The target is a DUF4269 domain-containing protein from Bacteroidales.

Target sequence: MNWKDIEYLSSGNERQQKAYHVLKKTNVLSVLQEYDPILVGTIPIGIDIKDSDLDIICNTRDLKGFQKIVAENFSQYKPFAGYFKEDAFVASFRYDGTEIEIYAKDKPSFTQNGYRHMLIEHRILNMAGEKFREEIIELKKQGYKTEPAFGKLLNLTKPYTDLLELEKLSDTELKSILP

Starting binder sequence: QKGVFLNGITKEEFKEFVKKHFPELYDEYLKNVSDEKLERYLKKVLEEQDKFVDLGEGLEEVFKEISQ

This is the structural model for those sequences.
Amino acid sequence: MNWKDIEYLSSGNERQQKAYHVLKKTNVLSVLQEYDPILVGTIPIGIDIKDSDLDIICNTRDLKGFQKIVAENFSQYKPFAGYFKEDAFVASFRYDGTEIEIYAKDKPSFTQNGYRHMLIEHRILNMAGEKFREEIIELKKQGYKTEPAFGKLLNLTKPYTDLLELEKLSDTELKSILP
Amino acid sequence: QKGVFLNGITKEEFKEFVKKHFPELYDEYLKNVSDEKLERYLKKVLEEQDKFVDLGEGLEEVFKEISQ
């Protein structure tokens, strides 16, 4: 699947269709196109809840230049926040009731944990079926973050790192650990 | 809006922002804060943020100054 193409959102669930509208209206992916943007998180893989935001990861070696581009184009959308944390730049803003979060660092976007987590979570959801998906959504409604929710159902003690270890399993091996 | 860290944020949104992104500062200064003191924190942060080099350090300096 080409996750950089958001057209799949336009025919998805209610929040996916809202995400499509928000992304088109803010033009955020086009504005950031030279930074290899990828929409990640729960909305692309259909485990979103009421307060799910839009998470966009980016790749740039020029974080200060990136900050300027983001502020120039998006600080009008209130509330706006943008700041540096460790080796990354993080920004957030709201449009039409939806929060958009941008995370950029000097690392190819397809190698960032946000993308890798989404891919393994998507693969698990497809293999485990609808009941597992519903259980993940229920845990998230109870206040679990996504990776901890997967960790609870799969008995992973360090879900943020353990899920990444699962990406190297064959389909047969991965099915053997699913409930 | 050059050098802006925060823009157009209410005191309730500010409290949730700090809880999400700076949880140690939230726990120390905002978790049980009065509305009056929360408004003072936010007002001071918005007034001085253009001088901040690092947002977390700037927030902490403002919180320490007012919370005494």
């Amino acid at each position: 699947m080409n996750w950089k193409d958001i057209e799949y959102l336009s025919s998805g669930n209610e929040r996916q269709q809202k995400a499509y509208h928000v992304l088109k209206k803010t033009n955020v992916l086009s504005v950031l196109q030279e930074y290899d943007p990828i929409l990640v998180g729960t909305i692309p893989i259909g485990i979103d809840i009421k307060d799910s935001d839009l998470d966009i990861i980016c790749n740039t070696r020029d974080l200060k230049g990136f900050q300027k581009i983001v502020a120039e184009n998006f600080s009008q959308y209130k509330p706006f926040a943008g700041y540096f944390k460790e080796d990354a730049f993080v920004a957030s803003f709201r449009y039409d009731g939806t929060e958009i979060e941008i995370y950029a660092k000097d690392k190819p976007s397809f190698t960032q944990n946000g993308y890798r987590h989404m891919l393994i979570e998507h693969r698990i959801l497809n293999m485990a079926g609808e009941k597992f998906r519903e259980e993940i959504i229920e845990l998230k409604k109870q206040g679990y973050k996504t990776e901890p929710a997967f960790g609870k159902l799969l008995n992973l003690t360090k879900p943020y790192t353990d899920l990444l270890e699962l990406e190297k399993l064959s389909d047969t091996e991965l099915k053997s650990i699913l409930p | 809006q050059k050098g802006v860290f925060l823009n157009g944020i209410t005191k309730e949104e500010f409290k949730e922002f700090v809880k999400k992104h700076f949880p140690e500062l939230y726990d120390e200064y905002l978790k049980n804060v009065s509305d009056e003191k929360l408004e003072r924190y936010l007002k001071k942060v918005l007034e001085e943020q253009d001088k901040f080099v690092d947002l977390g350090e700037g927030l902490e300096e403002v919180f320490k100054e007012i919370s005494q």

All structures and binding outcomes here come from computation, not measurement.

Q: Round 1 edits the binder's first helix, F to A at position 17 and K to E at 20. What happens?

A: The predicted effect is negative. The edits remove an aromatic ring and reverse a charge, but neither design has a reliable pose, so contacts cannot explain the result.

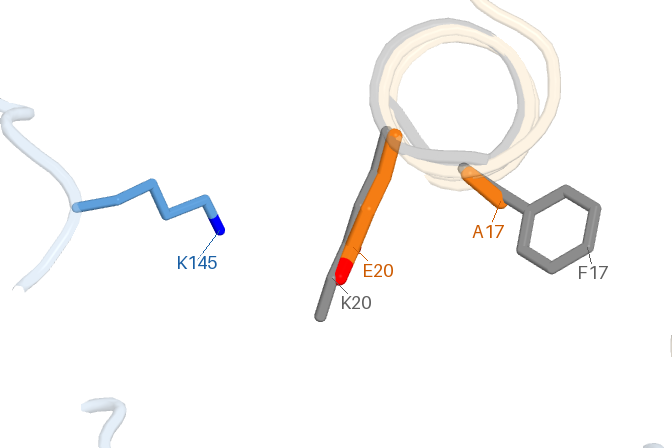
F17A and K20E are shown with target K145, with old side chains gray, new ones orange and target residues blue. The close-ups each come from a single predicted structure, whose polar contacts are dashed; a bond that most other predictions lack is treated as absent in the text.

Q: What about K to Y at position 20 and H to R at 21, in the same helix?

A: This pair is inferior to the start by the score. The binder's placement is again too uncertain to suggest why.

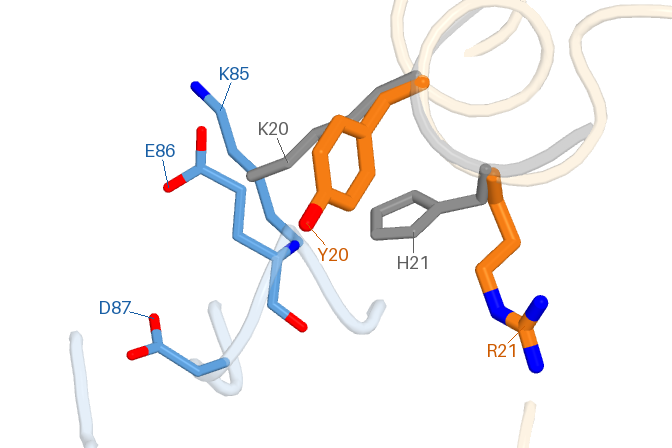
K20Y and H21R are shown with target K85, E86 and D87.

Q: How do G to Y at position 3, in the first strand, and I to Q at loop position 9 fare?

A: Computed binding goes up, making this the best design so far. A credible pose emerges: Y3 rests against target Q67, while Q9 contacts target P79 and hydrogen bonds to the backbone of F80. A ring where there was no side chain and a new polar amide could both help anchor the binder.

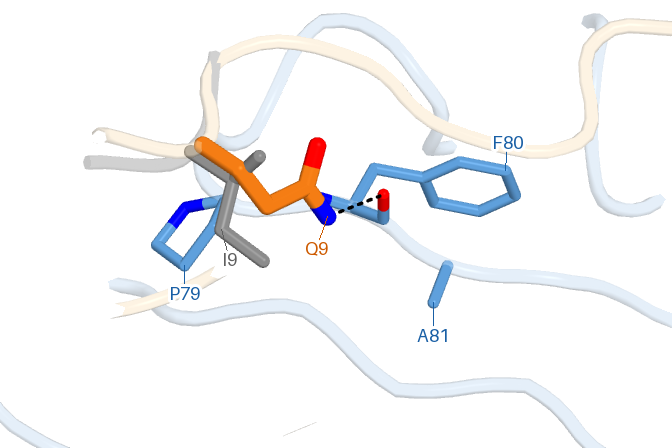
I9Q is shown with target P79, F80 and A81.

Q: Next comes V to L at position 4, in the first strand. What does it do?

A: It is expected to enhance affinity greatly, and is kept. Valine lay against target F80, whereas the longer leucine reaches Q67 and K68 on a target helix. That reach may outweigh the contacts lost by binder Y3, F5 and E13 with target Q67, Y83 and P79, respectively.

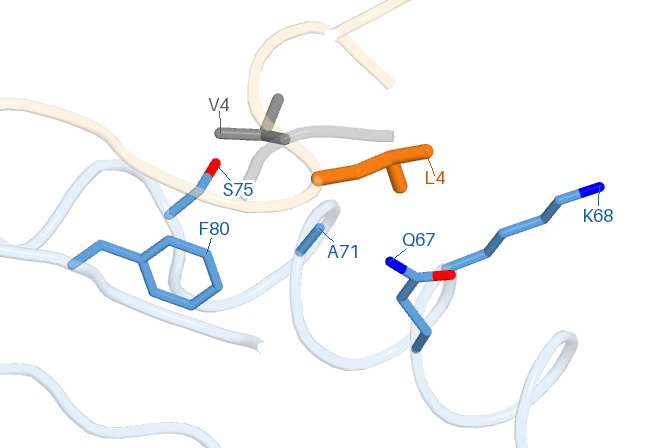
V4L is shown with target Q67, K68, A71, S75 and F80.

Q: What follows from L to Q at position 4 and G to E at loop position 8?

A: Computed binding goes down, so neither edit stays. E8 forms a salt bridge with target K78, which glycine only grazed, and binder F5 and N7 gain contacts. However, polar Q4 has no lasting partner, and Q9 loses its hydrogen bond to target F80. These losses may cost more than the gains supply.

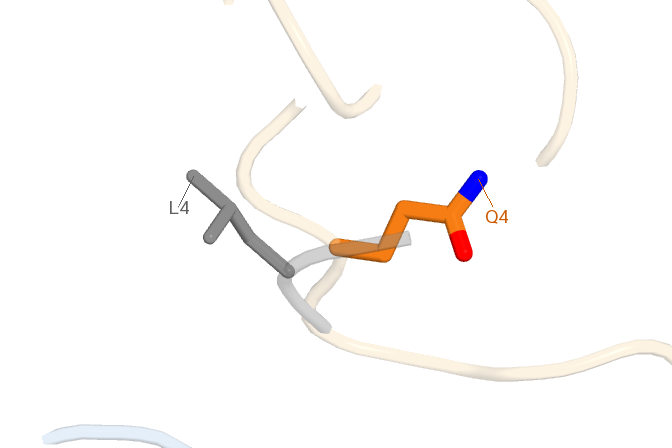
The L4Q edit is shown, with no target residue close enough to draw.

Q: Round 6 combines L to V at position 4, F to H at 5, and E to D at 13 in the first helix. What results?

A: The predicted effect is strongly positive, and all three edits carry forward. The pose shifts. V4 only brushes target G82, while H5 keeps phenylalanine's backbone hydrogen bond to G82 and adds packing against F80. Where E13 skimmed target P79 and R94, the shorter D13 sits against P79 and forms a salt bridge with R94.

Elsewhere, binder Y3 gains target F84, and K20 pairs with the acidic target residues D53 and E101, although N7 gives up its bond to the target S75 backbone. The gain plausibly reflects the whole new arrangement and cannot be assigned to one edit.

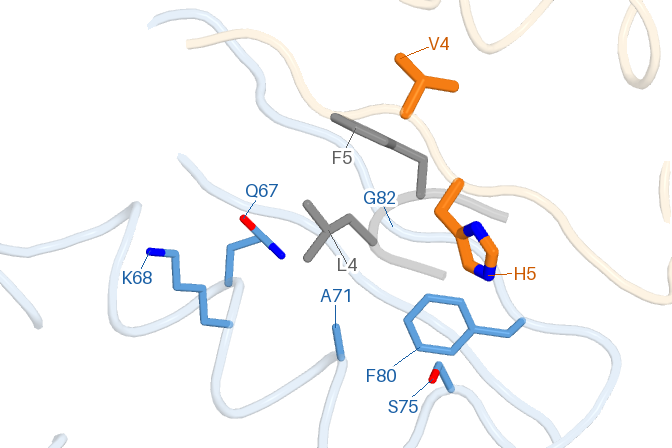
F5H and L4V are shown with target residues including Q67, F80 and G82.

Q: How does the design respond to V to E at position 4, L to Q at 6 and H to N at 21?

A: It is far inferior by the score, with no dependable pose. The strand residues V4 and L6 touched the target only lightly, but H21 hydrogen bonded to target Y83 and E101. Asparagine may be too short for that, or the more polar strand may be less stable.

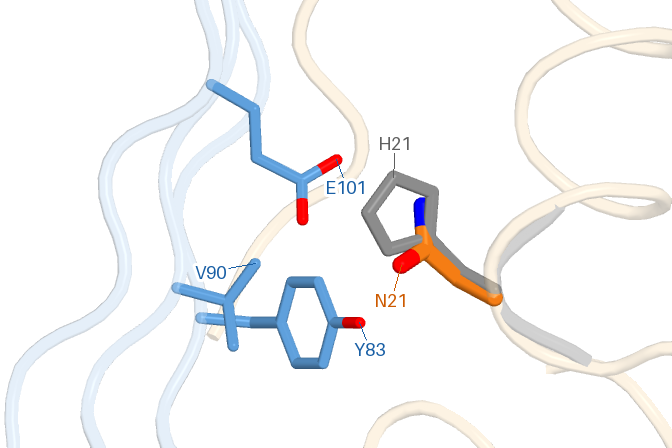
H21N is shown with target Y83, V90 and E101.

Q: What comes of Q to M at the N-terminal position 1, V to L at 4 and H to N at 5?

A: Computed binding goes down sharply, and the pose becomes uncertain. Q1 lay against target F84, and H5 against F80. Losing the histidine ring may matter, though it is not tested alone. Leucine's benefit in round 4 does not guarantee one in this different setting.

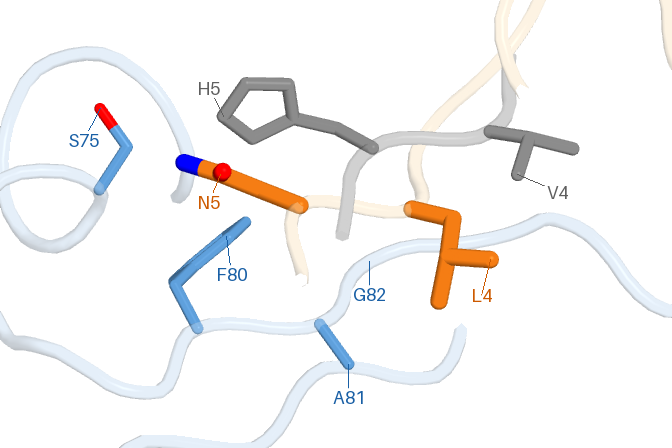
H5N and V4L are shown with target S75, F80, A81 and G82.

Q: Now try Y to F at position 3, K to D at 20 and F to S at loop position 22. What is the effect?

A: The set is expected to reduce affinity greatly. Y3 nestled against target Q67, G82, F84 and F89, while F3 retains only F84, adding a backbone hydrogen bond there. D20 loses both salt bridges, as one would expect of an acid replacing a lysine that faced acids. Small S22 no longer contacts target Y83, and binder H21 loses its bond to target E101.

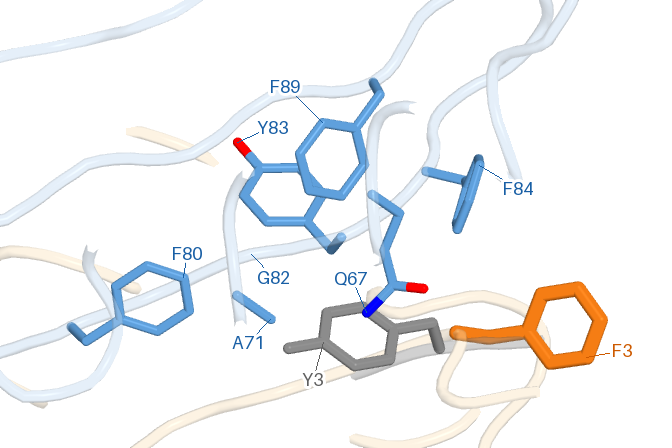
Y3F is shown with target residues including Q67, G82, F84 and F89.

Q: And Y to F at position 3 with N to I at 7, in the first strand, and L to P at 55, in the fourth helix?

A: The predicted effect is strongly negative. I7 preserves the backbone bond to target F80 and adds packing on K78 and F80. Binder P55 still touches target Y83, though proline can disrupt a helix. As in round 9, F3 contacts only target F84 and the bond from H21 to target E101 disappears. This repetition hints that tyrosine's hydroxyl matters, without isolating it.

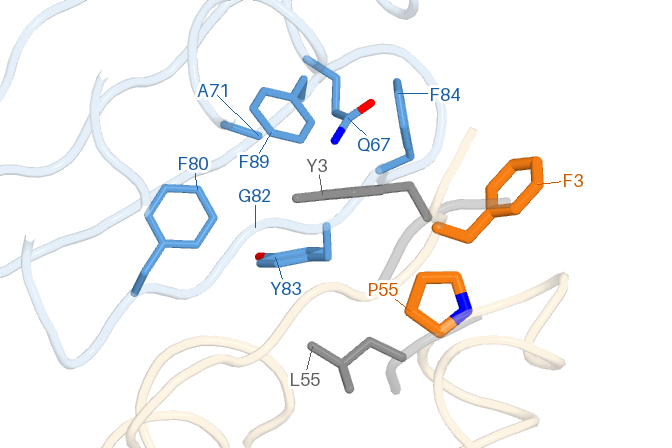
Y3F and L55P are shown with target residues including Q67, Y83, F84 and F89.

Q: Where do Y to E at position 3 and G to A at 58, in the fourth helix, lead?

A: The variant is much inferior by the score. E3 trades tyrosine's broad packing for a glancing contact with target K68, and position 58 has no stable partner either way. The binder shifts, gaining contacts with target Q67, S75 and K78, but H5 leaves target F80 and D13 leaves P79 and R94. A charged side chain probably suits tyrosine's partly aromatic site poorly.

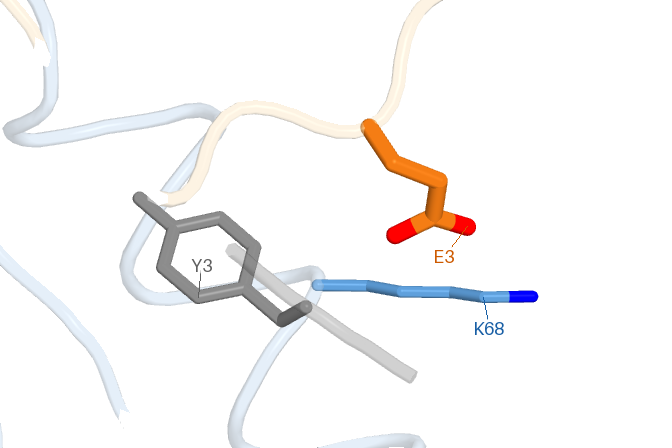
Y3E is shown with target K68.

Q: What happens with Y to N at position 3 and L to E at 6?

A: Computed binding goes down steeply. The binder adopts a different pose, in which both new residues merely graze target R61. Removing the ring, and the leucine that lightly touched target F80 and A81, may leave too little to hold the strand in place.

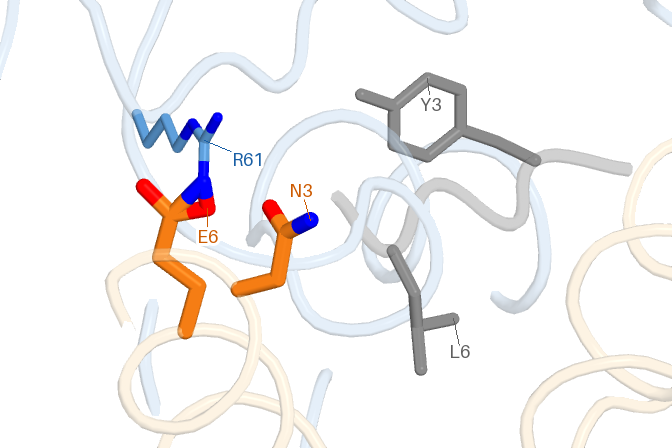
Y3N and L6E are shown with target R61.

Q: What does K to L at position 20 do alone?

A: It is expected to reduce affinity substantially, and no reliable pose remains. Leucine has no charge with which to replace lysine's salt bridges to target D53 and E101. This single edit suggests that those bridges are central to the interface.

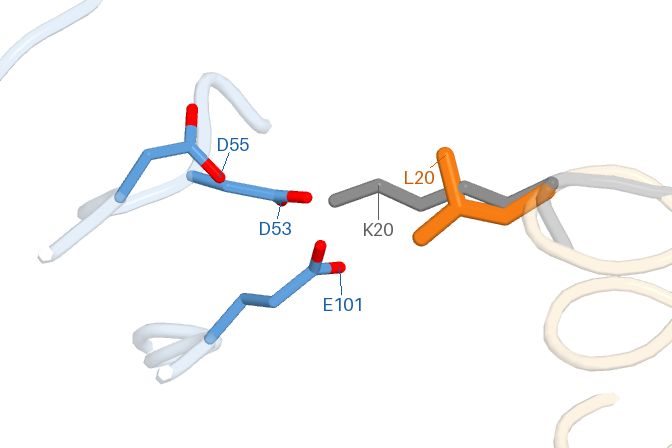
K20L is shown with target D53, D55 and E101.

Q: How about Q to M at position 1, K to T at 20 and L to A at 55?

A: The predicted effect is heavily negative, again without a trustworthy pose. Threonine is short and uncharged, and alanine offers target Y83 less surface than leucine did. Given round 13, losing the lysine could be enough, leaving the other edits hard to judge.

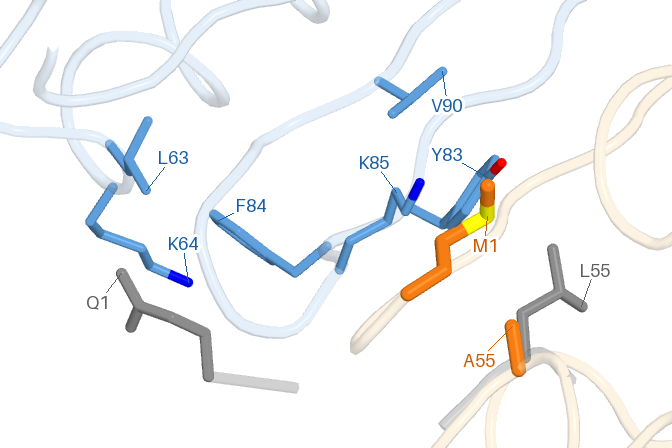
Q1M and L55A are shown with target residues including Y83 and F84.

Q: What does H to I at position 21 do alone?

A: Computed binding goes down. Isoleucine packs against target Y83 but cannot make histidine's hydrogen bonds to Y83 and E101, and binder F22 also loses contact with Y83. Nonpolar packing appears to be an incomplete substitute here.

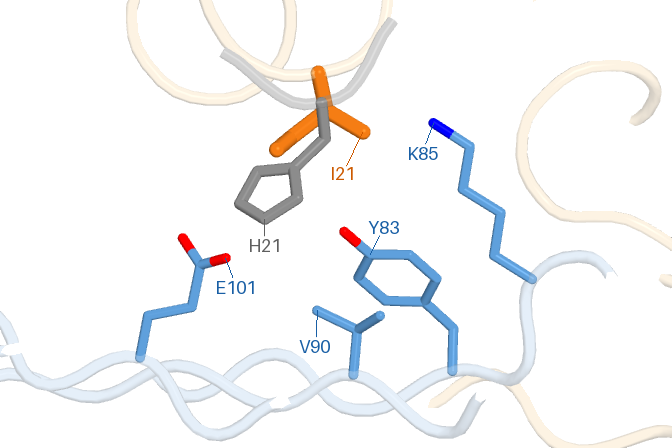
H21I is shown with target Y83, K85, V90 and E101.

The best design overall comes from round 6 and is predicted to bind far better than the start, with a confident interface. It carries G3Y, F5H, I9Q and E13D, with position 4 back at valine.

Final binder sequence: QKYVHLNGQTKEDFKEFVKKHFPELYDEYLKNVSDEKLERYLKKVLEEQDKFVDLGEGLEEVFKEISQ

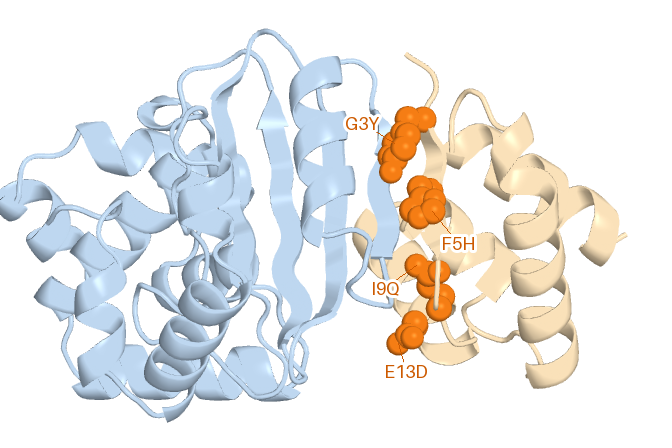
The final complex shows the target in pale blue and the binder in pale orange, with side chains that differ from the start as orange spheres.

The predictions favor a binder strand paired with the target's strand, through backbone hydrogen bonds from H5 to target G82 and from N7 to target F80. Along it, they favor tyrosine at position 3 against target Q67, G82, F84 and F89, and a histidine ring at 5 against F80. Just beyond, a polar amide at 9 bonds to the target F80 backbone.

In the first helix, they favor complementary polar groups: aspartate at 13 for target R94, lysine at 20 for D53 and E101, and histidine at 21 for Y83 and E101. The binder's nonpolar F17, F22 and L55 surround target Y83, although none is tested alone.

The clearest things to avoid are removing the positive charge at position 20 and replacing the hydrogen bonding side chain at 21 with a nonpolar one. Replacing Y3 also looks costly, even with phenylalanine, though that evidence comes entirely from combined edits.